A minibinder against ribosomal protein uL22c

This site sets greasy side chains and charged ones side by side on a helix. Leucine, isoleucine and phenylalanine gain from being shielded from water, while the neighbouring glutamates are costly to bury without a polar partner. The target is large ribosomal subunit protein uL22c, and the binder is a helical miniprotein of 63 residues. Every structure and binding outcome here comes from computation, not from experiment.

Target sequence: MQNNHSEFVKSVGKYIHTSPVKINRILNQIRNRTYNEALLILEFMPHKAAKIINKVVKSAGANAKHNFNLNTDICFIKYAYVDKGPILKRFSPRAQGRIYQIHKPSCHITIILGT

Starting binder: DRAERMMVMRLLIIIQGKIAMFERQLRRAEGRDARMVRKLRRLLRRARGKERMFKQRIAEMDQ

Co-folded model of the target and the binder:
């Protein structure tokens, strides 16, 4: 059942092991696009990160269709952004007596559909 | 009906732009980068399939 005219439907991809800069470059290509346009654009991007974003967009569309009974043909990308996720710190023993940290960055991708 | 036709036309324009871009990249890669050529041919095959689908949808709506 549709609730009202300004419905927003959200999906978040958490703990994505790709740099926020790469993600944001792809998000710039789908901002202000309709849902169907965004999916087409992402499908024909050769980057691994585009496949990840495609999955988050499709999840938002599935939520819109199944939970709110919205027609995704009239949905568009209202907001698309990336946040820094937790950094996994690891220590690597060394014979030189100095320990160094290995940083493994992650990010969270948020897609919000509007009508 | 008219809103759907406009939506499909916009999708057609997008995929045609992708096809043109891949065709330019393929011409530059031929004879130089075999891995890139294989990748571009695959992308073109898929993109041309999408183009055909959108054109057929528009033709059906115009009947």
């Amino acid at each position: 059942m549709q609730n009202n005219h300004s419905e927003f439907v959200k999906s978040v991809g958490k703990y994505i092991h790709t740099s926020p800069v790469k993600i944001n470059r792809i998000l710039n290509q789908i901002r202000n696009r309709t849902y169907n346009e965004a999916l087409l654009i992402l499908e024909f991007m050769p980057h691994k990160a585009a496949k990840i974003i495609n999955k988050v967009v499709k999840s938002a569309g599935a939520n819109a269709k199944h939970n709110f009974n919205l027609n995704t043909d009239i949905c568009f990308i209202k907001y698309a952004y990336v946040d820094k996720g937790p950094i996994l710190k690891r220590f690597s023993p060394r014979a030189q007596g100095r320990i160094y940290q290995i940083h493994k960055p992650s990010c969270h991708i948020t897609i919000i559909l509007g009508t | 009906d008219r809103a759907e036709r406009m939506m499909v036309m916009r999708l057609l324009i997008i995929i045609q732009g992708k096809i043109a871009m891949f065709e330019r990249q393929l011409r530059r890669a031929e004879g130089r980068d075999a891995r890139m050529v294989r990748k571009l041919r695959r992308l073109l095959r898929r993109a041309r399939g999408k183009e055909r689908m959108f054109k057929q949808r528009i033709a059906e709506m115009d009947q």

In the starting model, binder helix 1 lies across target N36, E37, L40 and F44, and helix 2 meets target L40, E43 and F44. Each trial mutates the reference, meaning the best binder so far, and is compared with it. Mutated positions always belong to the binder.

Trial 1 is K to V at position 39, a helix 2 lysine that only grazes target P46. In this binder, the mutation sharply reduces predicted binding. The variant has no reliable placement on the target. So faint a contact hardly explains this, though branched valine may suit the helix poorly.

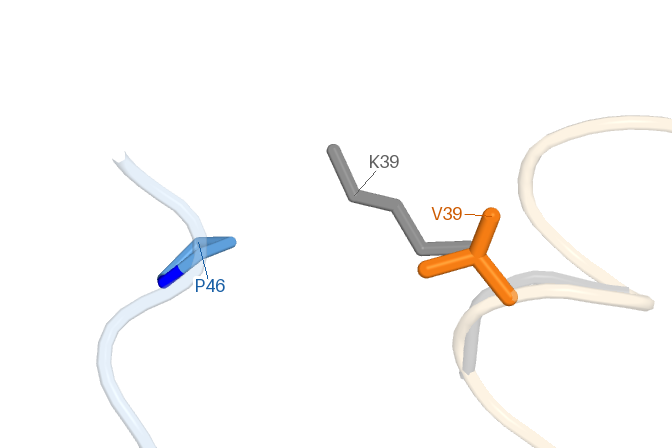
K to V at position 39 on the reference pose, with the old side chain gray, the new one orange and target P46 blue. These views use one predicted model apiece and draw its polar contacts as dashes; the description keeps to bonds found in a majority of the models.

Trial 2 pairs M to H at position 7 with R to L at position 46. M7, in helix 1, rests against target D73, while R46, in helix 2, forms a salt bridge with target E43 and leans on F44. The variant's modelled grip is far looser than before, and no convincing complex emerges. Leucine cannot keep the salt bridge, but either mutation could be responsible.

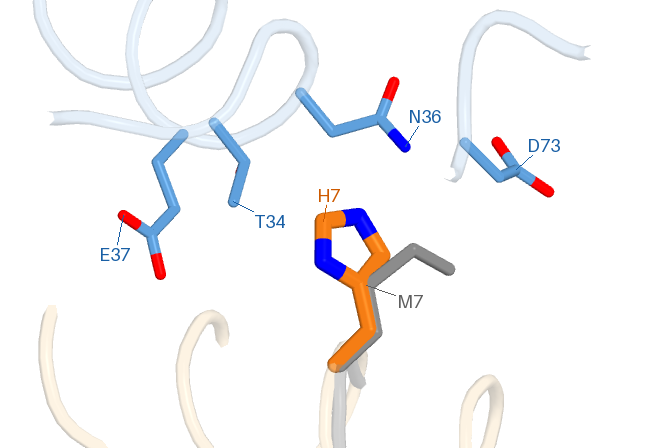
M to H at position 7 on the reference pose, near target N36, E37 and D73.

Trial 3 combines L to F at position 43 with R to G at position 46. Binder L43 just brushes target F44, and R46 engages target E43 and F44. The pair likely disfavors complex formation strongly. The bound arrangement is uncertain. Glycine removes the charged side chain and may loosen helix 2, though its share of the loss is unknown.

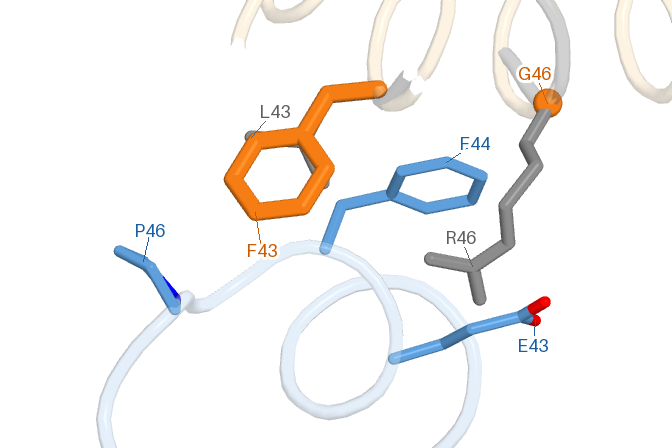
L to F at position 43 and R to G at position 46 on the reference pose, with target E43, F44 and P46.

Trial 4 is L to V at position 11, where helix 1 presses against target N36, E37 and L40. What this does, basically, is cut predicted binding by a wide margin. No dependable pose results, perhaps because the shorter valine cannot span those residues.

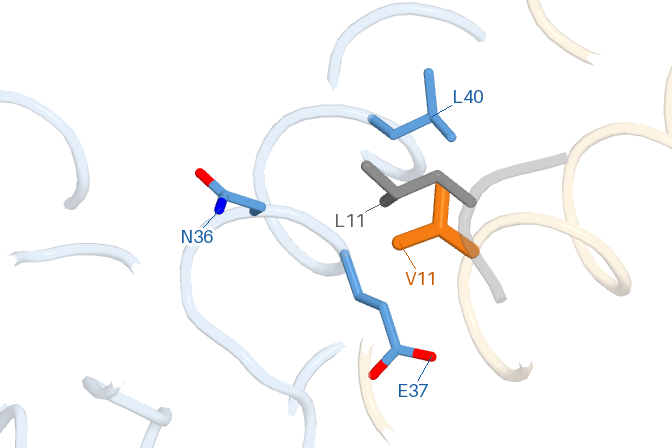
L to V at position 11, with target N36, E37 and L40.

Trial 5 makes R to Y at position 46 alone, replacing the arginine that meets target E43 and F44. Computed engagement of the target wanes, and the variant cannot be placed with confidence. Tyrosine offers a ring but no positive charge, which suggests that the salt bridge matters.

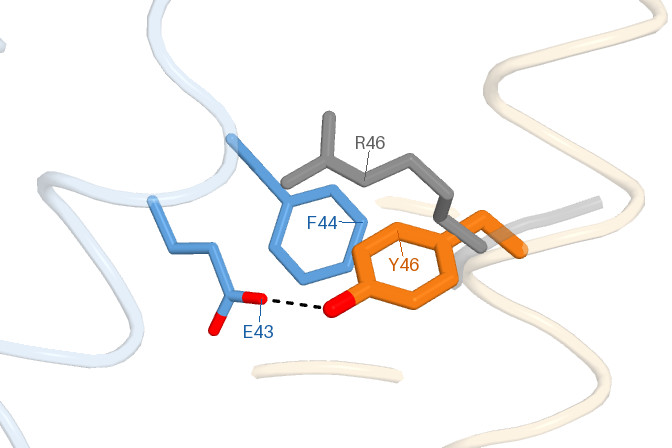
R to Y at position 46, with target E43 and F44.

Trial 6 joins D to S at position 1, at the binder's N terminus, with V to A at position 37, in helix 2. Neither old residue keeps a steady contact with the target. The predicted outcome against the reference is a large gain, and both mutations enter the new reference. The new residues make no lasting contact either, so contacts do not explain the result. Alanine may steady the helix and serine may cap the start of helix 1, but neither is tested alone.

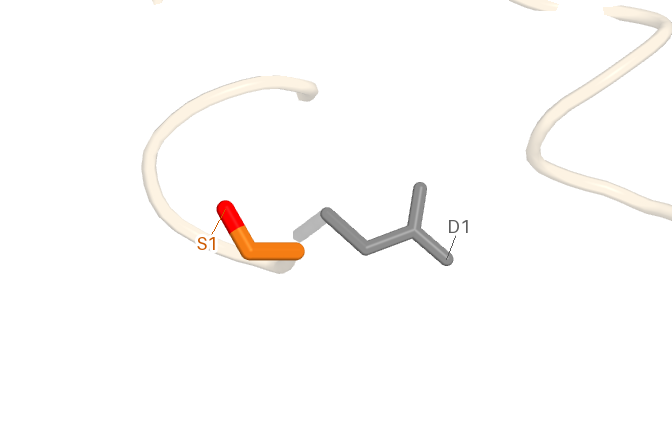
D to S at position 1, with no target residue close enough to draw.

Trial 7 is K to I at position 39, where the lysine still skims target P46. The mutation greatly reduces expected binding and leaves the pose unresolved. Isoleucine, like valine, is uncharged and branches next to the backbone, so lost charge or a weaker helix could account for both results.

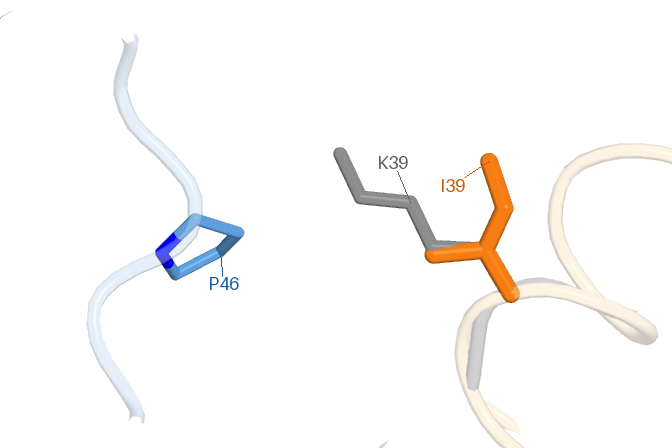
K to I at position 39 on the reference pose, near target P46.

Trial 8 is F to Y at position 22, a helix 1 ring that lies against target F44. The predicted grip is much looser than before, with no trustworthy pose. The only addition is a hydroxyl, which may crowd the contact or be buried without a partner.

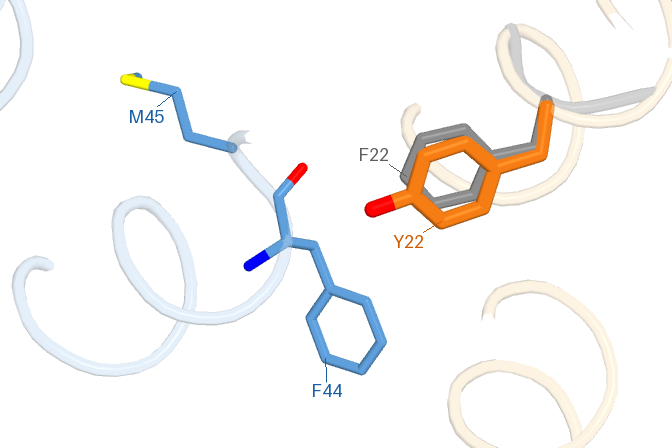
F to Y at position 22 on the reference pose, with target F44 and M45.

Trial 9 is R to H at position 10, where the helix 1 arginine lies along target E37 and forms a salt bridge with it. The mutation is predicted to strongly disfavor complex formation. H10 makes a hydrogen bond to E37 instead, and binder K18 loses its hydrogen bond to the backbone of target F44. A shorter, mostly neutral histidine seems a poor substitute for the charge pair.

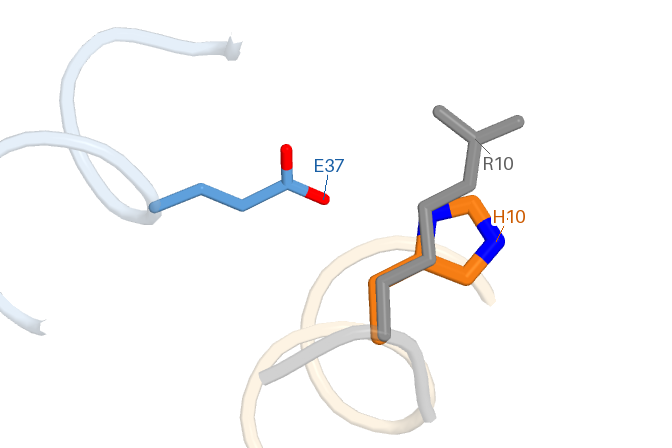
R to H at position 10, with target E37.

Trial 10 combines I to W at position 14 with F to Y at position 22. I14, in helix 1, nestles among target E37, L40 and I41, and F22 meets target F44. Together the mutations lower computed binding steeply, and no clear pose appears. Y22 is already harmful alone, so this says little about tryptophan.

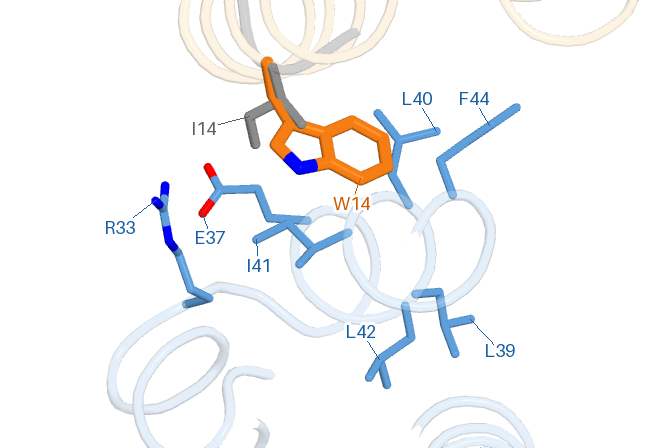
I to W at position 14 on the reference pose, with target E37, L40, I41 and F44.

Trial 11 pairs M to I at position 7 with K to I at position 50. M7 now only grazes target N36 and D73, while K50, in helix 2, forms a salt bridge with target E43 and rests on F44. Modelled engagement falls sharply, without a settled pose. The lost charge pair is a plausible cause, but the two effects are not separated.

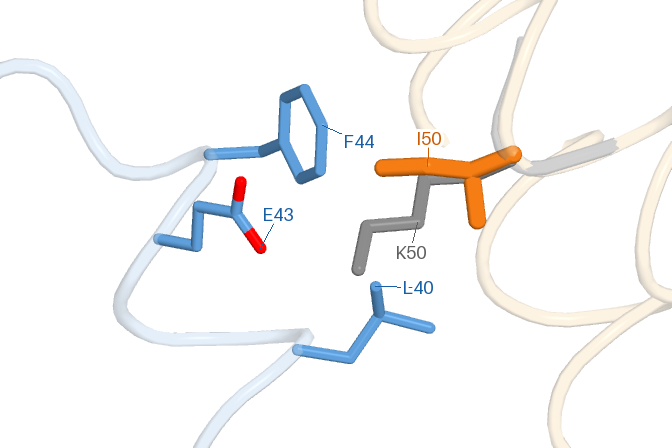
K to I at position 50 on the reference pose, with target L40, E43 and F44.

Trial 12 is I to K at position 14, replacing the isoleucine against target E37, L40 and I41. The predicted outcome is a large loss, and the binder's placement is uncertain. Lysine could in principle pair with E37, but its charge probably sits badly beside the two nonpolar residues.

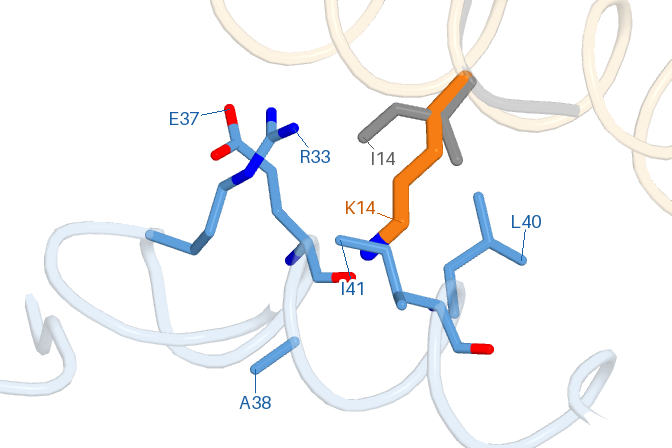
I to K at position 14 on the reference pose, with target R33, E37, L40 and I41.

Trial 13 is I to R at position 14, giving up the same isoleucine contacts. In this binder, the mutation markedly reduces predicted binding. No reliable complex is found, consistent with a long, charged side chain fitting poorly where a compact hydrocarbon sits in the reference.

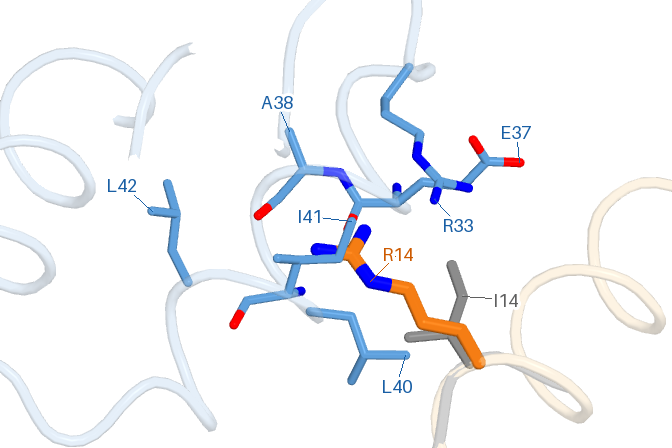
I to R at position 14 on the reference pose, with target R33, E37, L40 and I41.

Trial 14 joins I to Y at position 14 with R to D at position 46. I14 covers target E37, L40 and I41, and R46 meets target E43 and F44. The computed grip is far looser, with no credible pose. Tyrosine may be too bulky and aspartate may repel E43, though neither effect is isolated.

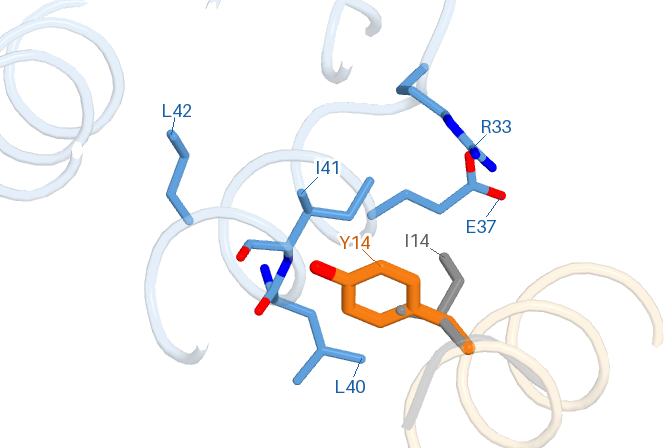
I to Y at position 14 on the reference pose, with target R33, E37, L40 and I41.

Trial 15 is K to F at position 18. This helix 1 lysine lies against target F44 and donates a hydrogen bond to its backbone. The mutation is predicted to favor complex formation, and F18 joins S1 and A37 in the reference. The ring gives up the hydrogen bond, keeps contact with F44 and also reaches target I41. Covering more nonpolar surface probably outweighs the lost polar contact.

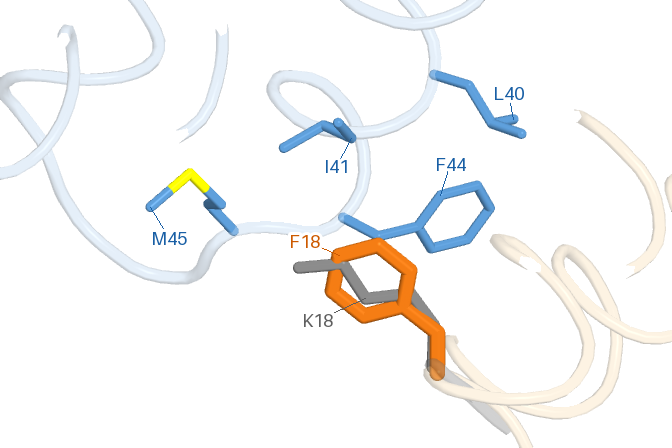
K to F at position 18, with target L40, I41, F44 and M45.

Trial 16 combines I to Y at position 14 with F to I at position 22. I14 still touches target E37, L40 and I41, and F22 touches target F44. What the pair does is reduce expected binding severely. The pose is indeterminate. Crowding at position 14, shorter reach at position 22, or both could explain it.

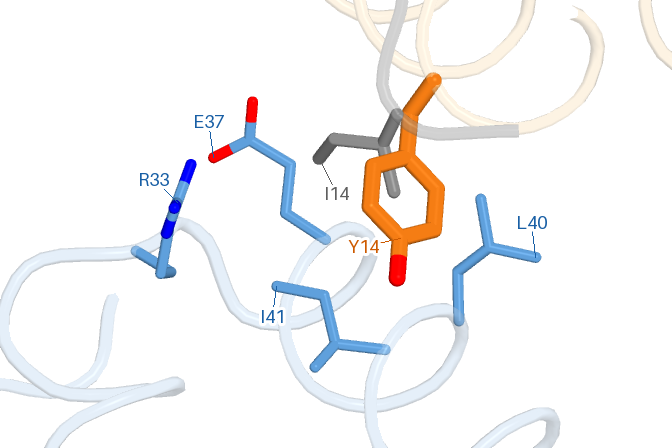
I to Y at position 14, with target R33, E37, L40 and I41.

Trial 17 pairs R to W at position 46 with A to E at position 47. Both old residues sit against target F44, and R46 also bridges to target E43. Predicted engagement wanes steeply, and no firm pose remains. The variant removes a positive charge and puts a larger, acidic residue beside the target's ring, and either change may hurt.

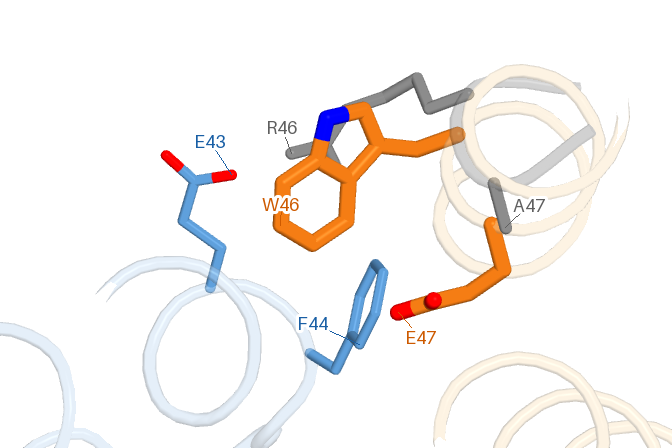
R to W at position 46 and A to E at position 47, with target E43 and F44.

Trial 18 is R to K at position 46, again replacing the partner of target E43 and F44. The computed outcome is about a wash, so the reference keeps arginine. K46 lies against both residues and preserves the salt bridge. Set beside the other variants here, this suggests that a positive charge on a long side chain is what counts.

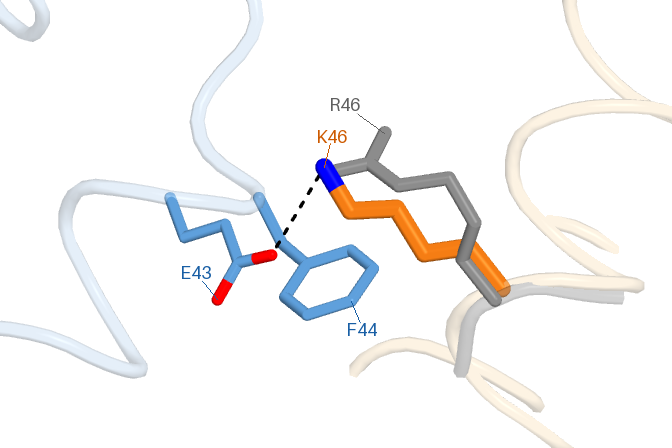
R to K at position 46, with target E43 and F44.

Trial 19 is I to D at position 14, the contact with target E37, L40 and I41. The mutation greatly reduces predicted binding. D14 forms a salt bridge with target R33 but sits close to the like charge of E37, and binder L11 loses contact with target N36. The new charge pair apparently cannot repay the repulsion and the lost nonpolar packing.

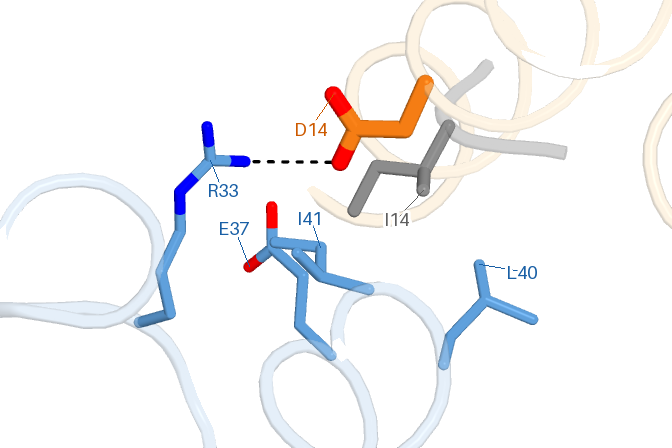
I to D at position 14, with target R33, E37, L40 and I41.

The best design in the series is the trial 15 variant, predicted to bind far better than the start. It carries D to S at position 1, K to F at position 18 and V to A at position 37.

Final binder: SRAERMMVMRLLIIIQGFIAMFERQLRRAEGRDARMARKLRRLLRRARGKERMFKQRIAEMDQ

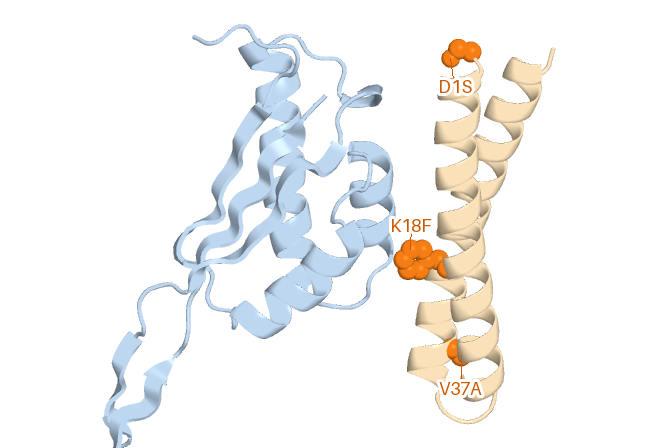
The final complex, with the target pale blue, the binder pale orange and the side chains that differ from the start as orange spheres.

The predictions favor a nonpolar binder face over target L40, I41 and F44. In the confidently modelled final complex, L11, I14, I15, F18 and F22 supply it from helix 1, with A47 and F54 from helix 2. Leucine is preferred to valine at position 11, phenylalanine to lysine at 18, and phenylalanine to tyrosine at 22. Position 14 favors isoleucine over either charge, while aromatic residues there fare poorly but appear only in double mutants. The roles of I15 and F54 rest on modelled contacts alone.

Around that face, the predictions favor long, positive side chains: binder R10 for target E37, and arginine or lysine at position 46, probably together with K50, for target E43. They argue against removing those charges or placing new ones in the nonpolar centre. Beyond the main contacts, they favor keeping lysine rather than valine or isoleucine at position 39, and carrying S1 and A37 together, for reasons the contacts do not reveal.